Mutating a minibinder against a SIMPL domain-containing protein

The target is a SIMPL domain-containing protein from Microbacteriaceae.

Target sequence: MAITITVSGEAELRKAAERATVKLSVGFEGPERADVLRQSSALHSELTAELGTMHSPESGPVLEWSSEQLRVWGQRPWSQTGEQLPVVYYSAASVTATFTDFAALSHWVGEVAVLDGVTVNGVDWSLSDESRHELDSAVQRNAVAAAVRKAEIYAESLGFTGVIPEAISDPGLLGDDDAPMPRMAMRASMSASDAGGDFTTLKPEEIRVSAAVHARFSAG

Starting binder sequence: SARLMYRFIFNLYQIFQEALMNGGKGLEEMVRRLMRAFRRQLRRALREAGGGEVDEEEVERRMEEMRQFERRLYEDPYFPLDDDELDRRYRQ

A model of the two together, with the target as the first chain:
């Protein structure tokens, strides 16, 4: 007497971040366009020169960096009395850098955050393309293994001694005569933004990758 | 100016986020350095606005405002920072 067992298998893997991409902004304001431009150009040149000295595509600490072109513009402030106020000049440039050495990242951020005109906008944590590819493959294999183990548990609980695989699919593609909707079988998460933890037990940011499959087996 | 408060609040927040990822190493020193830089730049900005004189009460009021933000970060370093709200609050 054969029965059909249909299950989902899920897996998650975690890996410490390998790259950190910092974004910062250079900006000044003032009544003289020439002074705003001069201050901005000097700071921007200093920051990009520092990144250039740290840049090494093979060894880091900076794998790559880029910068927007520096912009300077003028704007008259709004006056509640209708009086025409003097033009105020502003500057802006965005600078982005990817670090592999997180101590170097922290040191550099600490040095530049005190500088006039610098805003550190954020840091994104990630894996190398190679590590991500390997992790994706591993989590998919683990999801399949989880489906097999779950089906074996179900079969054993019902008095059978094993299962025979019949079908496997991404979620939502198995067993229906309806047109299946593709589902993303795997997902990465960056945990820096949603990680909870007390300050005294801080850990490096972990990248989480998950996979899910649907599988059908027979027992009997 | 109000842009100074905005800039330093953002930079202080990011220092805490980096410390979270680095086990807290050097956090206290970085915060101390940032607060000293803020005080120096604040005094300069107020001196320019006040015609060469510094309103010490205003300095201490702004310093206390920054210290309150620092204390909040020590209590909850994952407090979400609302860029638009901060810009609105500190824009002149």
């Amino acid at each position: 007497m054969a029965i059909t067992i249909t299950v989902s298998g899920e897996a998650e893997l975690r890996k410490a971040a390998e790259r950190a991409t910092v974004k910062l902004s250079v900006g000044f304001e003032g009544p003289e366009r020439a002074d705003v431009l001069r201050q901005s150009s000097a700071l921007h040149s200093e920051l990009t020169a520092e990144l250039g000295t740290m840049h090494s595509p093979e060894s880091g600490p900076v794998l790559e960096w880029s910068s927007e072109q520096l912009r300077v513009w003028g704007q008259r402030p709004w006056s509640q009395t209708g009086e025409q106020l003097p033009v105020v000049y502003y500057s802006a440039a965005s600078v982005t850098a990817t670090f592999t050495d997180f101590a170097a990242l922290s040191h550099w951020v600490g040095e530049v955050a005190v500088l006039d005109g610098v805003t550190v906008n954020g840091v994104d944590w990630s894996l190398s393309d190679e590590s991500r590819h390997e992790l994706d493959s591993a989590v998919q294999r683990n999801a399949v293994a989880a489906a097999v183990r779950k089906a074996e548990i179900y079969a054993e609980s019902l008095g059978f001694t094993g299962v025979i695989p019949e079908a496997i699919s991404d979620p939502g593609l198995l067993g229906d005569d309806d047109a299946p909707m593709p589902r993303m079988a795997m997902r990465a998460s960056m945990s820096a933004s949603d990680a909870g933890g007390d300050f005294t037990t801080l850990k490096p940011e972990e990248i989480r990758v998950s996979a899910a499959v649907h599988a059908r087996f027979s027992a009997g | 100016s109000a842009r100074l408060m905005y800039r330093f609040i953002f930079n202080l927040y990011q220092i805490f986020q980096e410390a979270l990822m680095n086990g807290g190493k050097g956090l206290e020193e970085m915060v101390r350095r940032l607060m000293r830089a803020f005080r120096r730049q604040l005094r300069r900005a107020l001196r320019e606005a006040g015609g060469g004189e510094v309103d010490e009460e205003e300095v201490e009021r702004r310093m206390e405002e920054m210290r309150q933000f620092e204390r909040r970060l020590y209590e909850d370093p994952y407090f979400p920072l609302d860029d638009d709200e901060l810009d609105r609050r500190y824009r002149q």

All structures and effects on binding described here are computed, so treat them as plausible estimates rather than measurements.

Does binding go up, go down or stay flat when the binder's methionine 21 changes to glutamine and glutamine 41 to glutamate? Down, by prediction, so the starting design remains the reference, the best design so far. The mutations make helix 1 more polar and add a negative charge to helix 2. Neither design has a reliable position on the target, so contacts cannot explain the drop.

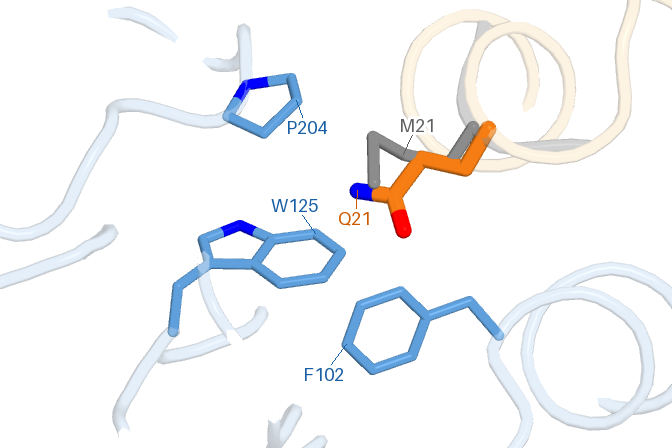
Methionine 21 to glutamine, with the old side chain in gray, the new in orange, and target residues Phe102, Trp125 and Pro204 in blue. The close-ups each come from a single predicted structure, whose polar contacts are dashed; a bond that most other predictions lack is treated as absent in the text.

Is glutamate 18 to aspartate, with glutamine 41 to arginine, a help, a hindrance or neither? A predicted hindrance. An acidic side chain in helix 1 gets shorter and helix 2 gains a positive charge, but what either touches is uncertain.

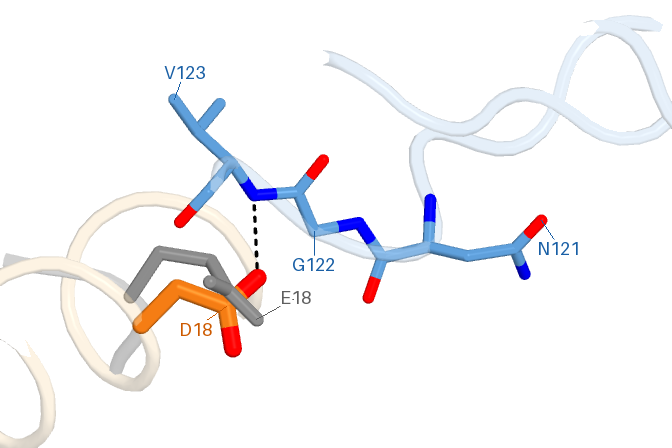
Glutamate 18 to aspartate, with target residues Asn121, Gly122 and Val123.

True or false: changing glutamine 14 to glutamate and leucine 20 to methionine makes binding weaker than the reference's? True, the variant is predicted to bind less tightly. Both helix 1 mutations roughly preserve size, one adding charge and the other flexibility. The binder's placement is too doubtful to say which matters.

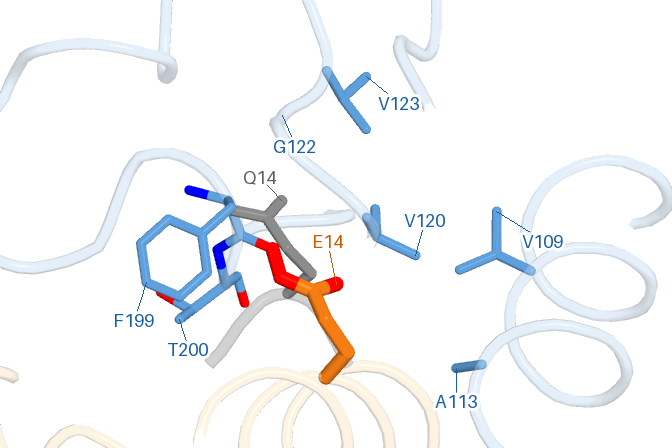
Glutamine 14 to glutamate, with target residues including Val109, Val120 and Val123.

Which way does binding move with asparagine 22 to leucine and arginine 33 to glutamate? Down, in the prediction. The end of helix 1 becomes greasier and a charge on helix 2 is reversed, with no dependable contacts to interpret.

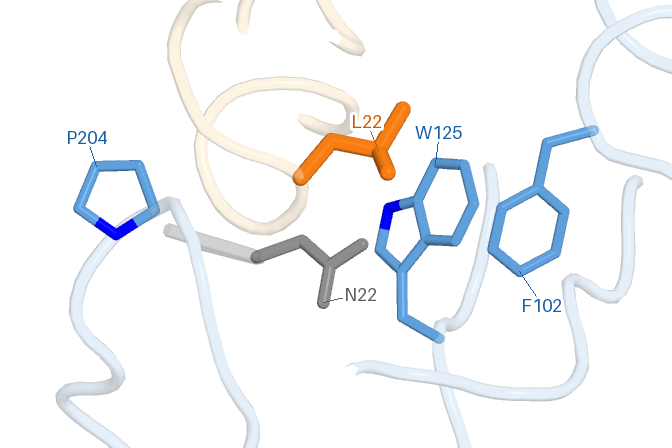
Asparagine 22 to leucine, with target residues Phe102, Trp125 and Pro204.

What is the verdict on arginine 7 to lysine plus alanine 19 to proline? A hindrance to predicted binding. Both lie in helix 1, which proline may disrupt because it cannot donate a backbone hydrogen bond. That is an inference from general chemistry, and the lysine could also contribute.

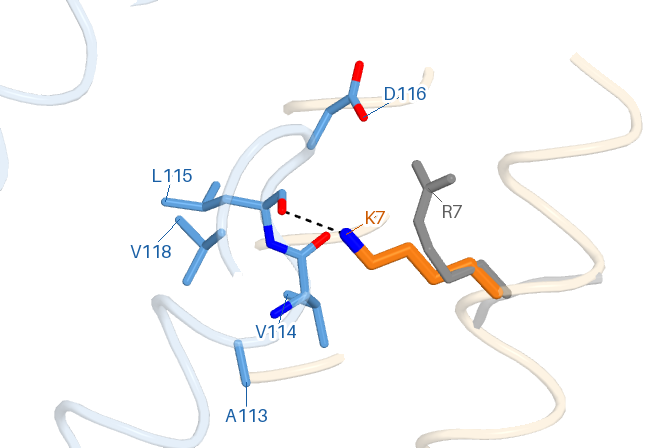
Arginine 7 to lysine, with target residues including Ala113, Asp116 and Val118.

Is it true that glycine 24 to methionine, with glutamine 41 to asparagine, loosens binding? Yes, as modelled. The loop after helix 1 loses a flexible glycine and an amide side chain in helix 2 loses reach, though no trustworthy complex ties either to the result.

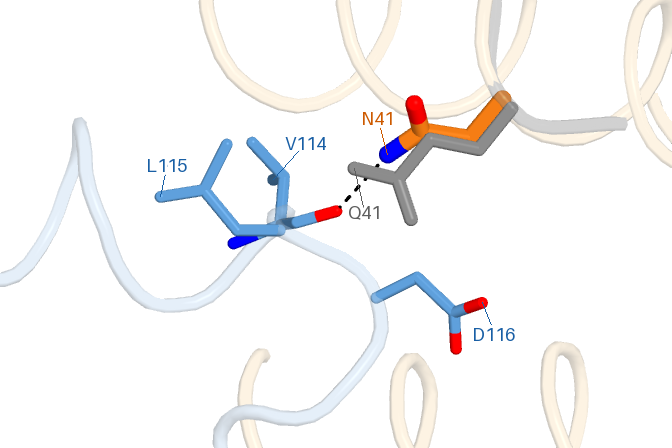
Glutamine 41 to asparagine, with target residues Val114, Leu115 and Asp116.

Up, down or flat for phenylalanine 10 to leucine and glutamate 75 to arginine? Predicted binding goes down. Helix 1 gives up an aromatic ring and a charge flips on helix 3, but how the variant meets the target is unresolved.

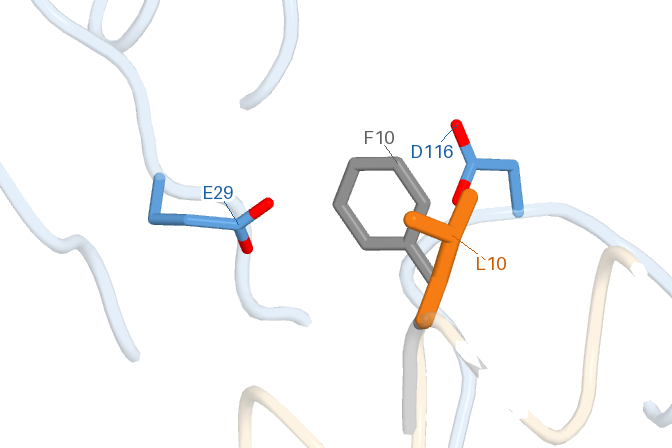
Phenylalanine 10 to leucine, with target residues Glu29 and Asp116.

Do asparagine 22 to threonine and glycine 23 to isoleucine help, hinder or do neither? They are predicted to hinder. Two side chains branched close to the backbone now sit where helix 1 turns into a loop. They might strain that turn, although there are no firm contacts to go on.

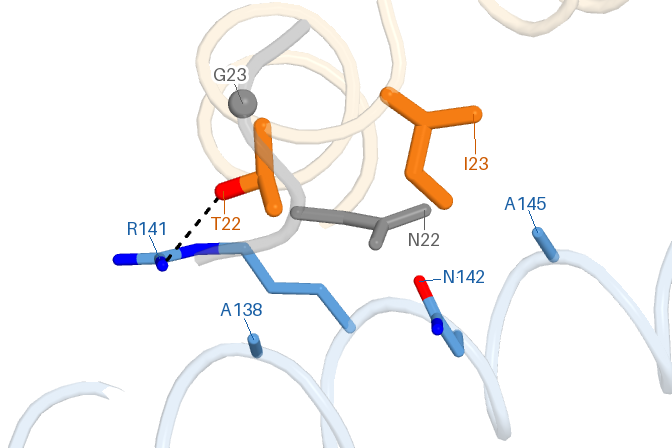
Asparagine 22 to threonine and glycine 23 to isoleucine, with target residues Ala138, Arg141, Asn142 and Ala145.

True or false: phenylalanine 10 to isoleucine, with arginine 44 to glycine, weakens binding? True, according to the prediction. Helix 1 loses a ring, and glycine may destabilize helix 2. With the binder's position uncertain, the cause stays open.

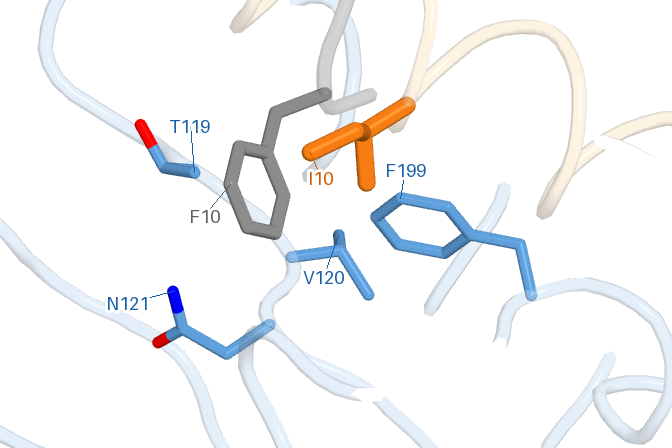
Phenylalanine 10 to isoleucine, with target residues Thr119, Val120, Asn121 and Phe199.

Does binding rise, fall or hold with phenylalanine 10 to threonine and asparagine 11 to methionine? It is predicted to fall. These neighbors in helix 1 trade character, one turning polar and the other hydrophobic, and no reliable interface shows the consequences.

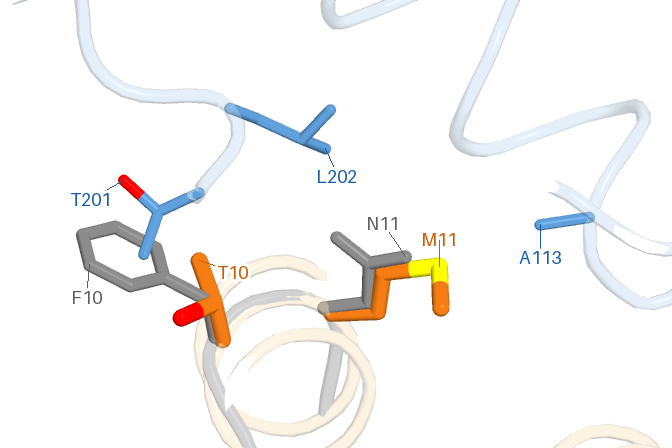
Phenylalanine 10 to threonine and asparagine 11 to methionine, with target residues Ala113, Thr201 and Leu202.

Help, hindrance or neither: asparagine 11 to valine with glutamine 41 to histidine? A computed hindrance, leaving the starting design as the reference. Helices 1 and 2 each lose an amide able to donate and accept hydrogen bonds, but their partners cannot be assigned in either design.

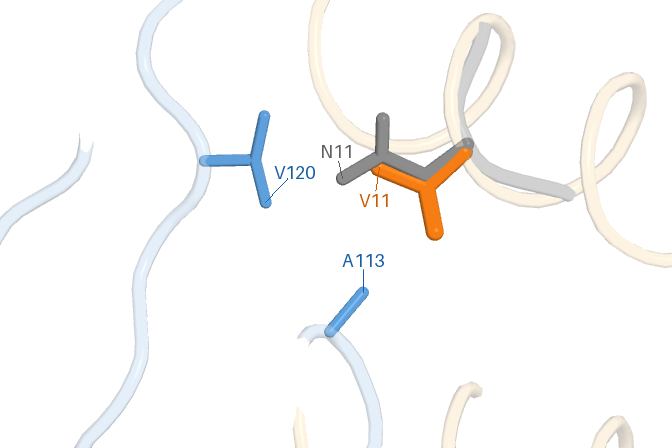
Asparagine 11 to valine, with target residues Ala113 and Val120.

True or false: the variant with glutamine 14 to tyrosine and methionine 21 to alanine binds less tightly than the reference? False; it is predicted to bind far more tightly, and both mutations carry forward into the new reference.

Where the starting design has no dependable placement, helix 1 now makes defined contacts. The binder's Tyr14 lies against a target strand at Val120, Asn121, Gly122 and Val123, and hydrogen bonds to the backbone of Asn121. Glycine has no side chain, so the target's Gly122 plausibly leaves room for a broad ring. Farther along the helix, the binder's small Ala21 rests against target Trp125 and Glu205, perhaps allowing a closer approach than methionine would. The mutations arrive together, so neither can claim the gain alone.

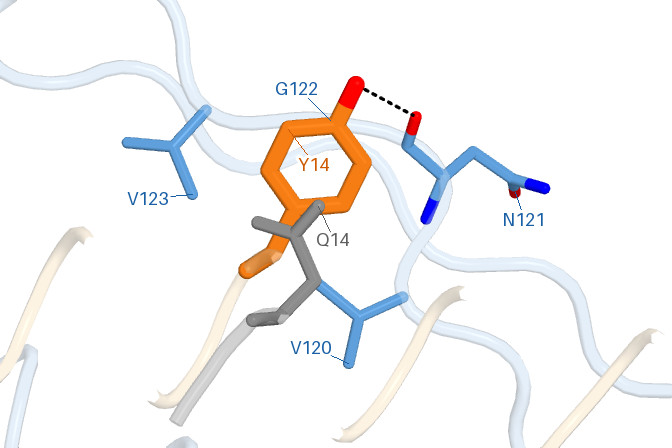
Glutamine 14 to tyrosine, with target residues Val120, Asn121, Gly122 and Val123.

Is binding up, down or flat after glutamate 18 to isoleucine and aspartate 83 to lysine? Up, by prediction, and this variant becomes the reference with both mutations kept.

The binder's Glu18, in helix 1, touches and hydrogen bonds to target Ser106. Ile18 gives up that bond but keeps the contact and adds the target's Leu105, Val109 and Val123, a hydrophobic patch that should suit isoleucine better than a charged group. The binder's Asn22 also comes to rest against target Ser106. Position 83, in helix 4, has no lasting target contact before or after, so Ile18 is the likelier cause, though no variant isolates it.

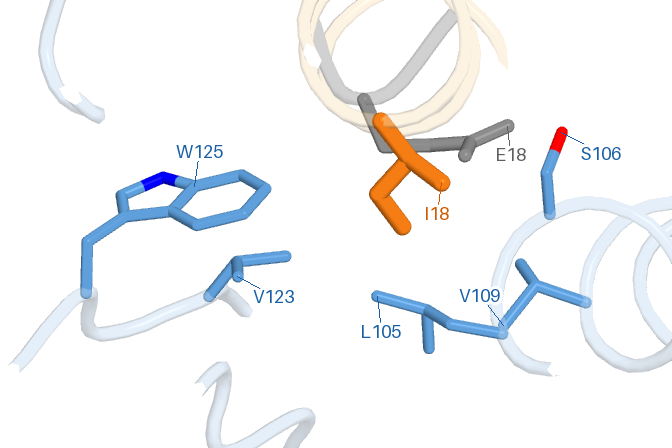
Glutamate 18 to isoleucine, with target residues Leu105, Ser106, Val109, Val123 and Trp125.

Would you call phenylalanine 10 to leucine, with methionine 30 to glutamine, a help, a hindrance or neither? Neither, really: predicted binding is about the same, and the reference stands.

The binder's Phe10 leans on target Asn121, whereas Leu10 meets Thr119 on the same strand. In helix 2, Met30 touches target Gly110, while Gln30 instead hydrogen bonds to the backbone and side chain of target Ser106. Elsewhere, the binder's Lys83 gains a hydrogen bond to the target's Asn121 backbone, and its Asn22 loses touch with Ser106. These gains and losses may simply cancel.

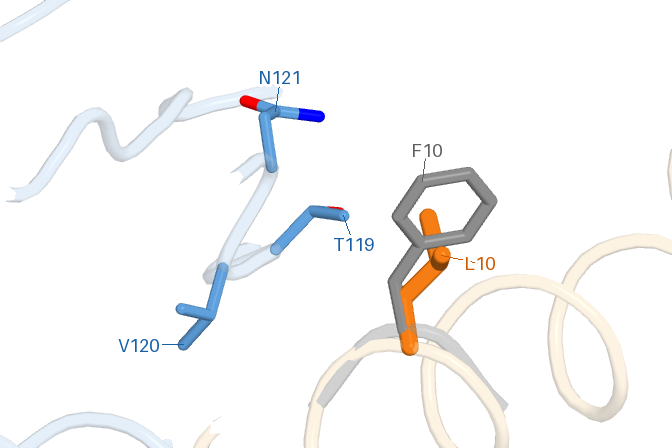
Phenylalanine 10 to leucine, with target residues Thr119, Val120 and Asn121.

True or false: phenylalanine 10 to arginine, with lysine 25 to arginine, gives weaker binding than the reference? False; predicted binding is roughly equal, and neither mutation is kept.

In place of Phe10's contact with target Asn121, the binder's Arg10 lies against target Thr119 and hydrogen bonds to the Asn121 backbone. The binder's Tyr14 also recovers its bond to that backbone, which the reference lacks. Loop position 25 only grazes target Ser106 with either side chain. Position 10 appears fairly tolerant in this setting, perhaps because several side chains can reach the strand.

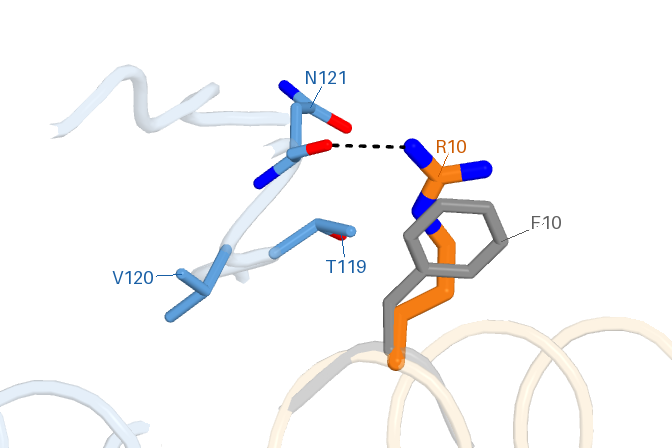
Phenylalanine 10 to arginine, with target residues Thr119, Val120 and Asn121.

The best design overall carries glutamine 14 to tyrosine, glutamate 18 to isoleucine, methionine 21 to alanine and aspartate 83 to lysine. It is predicted to bind far better than the start, with a confidently modelled interface.

Final binder sequence: SARLMYRFIFNLYYIFQIALANGGKGLEEMVRRLMRAFRRQLRRALREAGGGEVDEEEVERRMEEMRQFERRLYEDPYFPLDKDELDRRYRQ

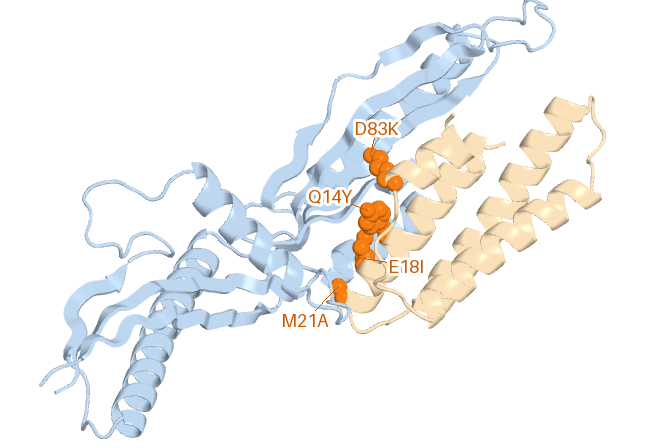
The whole final complex, with the target in pale blue, the binder in pale orange and the side chains that differ from the start as orange spheres.

The predictions favor a binder whose helix 1 carries most of the interface: an aromatic Tyr14 over the target strand around Gly122, a hydrophobic Ile18 against target Leu105, Val109 and Val123, and a small Ala21 beside target Trp125. Polar side chains on that helix satisfy the target's backbone, with binder Arg7 bonding to Val118, Asn11 to Ala113, Val118 and Val120, and Asn22 to Ala103.

Helix 2 adds nonpolar Leu34 and Ala37 against target Val114, and Gln41 hydrogen bonds to that residue's backbone and to target Asp116. Positive charges meet the target's acids, with binder Arg3, Arg33 and Arg44 forming salt bridges to Glu29, Glu111 and Asp116, respectively.

The predictions argue against acidic residues at binder positions 14 and 18, replacing the polar residues at 7, 11, 22, 33, 41 and 44, and putting proline or glycine inside the two contacting helices. Those cautions are tentative, since every mutation comes paired with another and all the weaker variants lack a reliable placement on the target.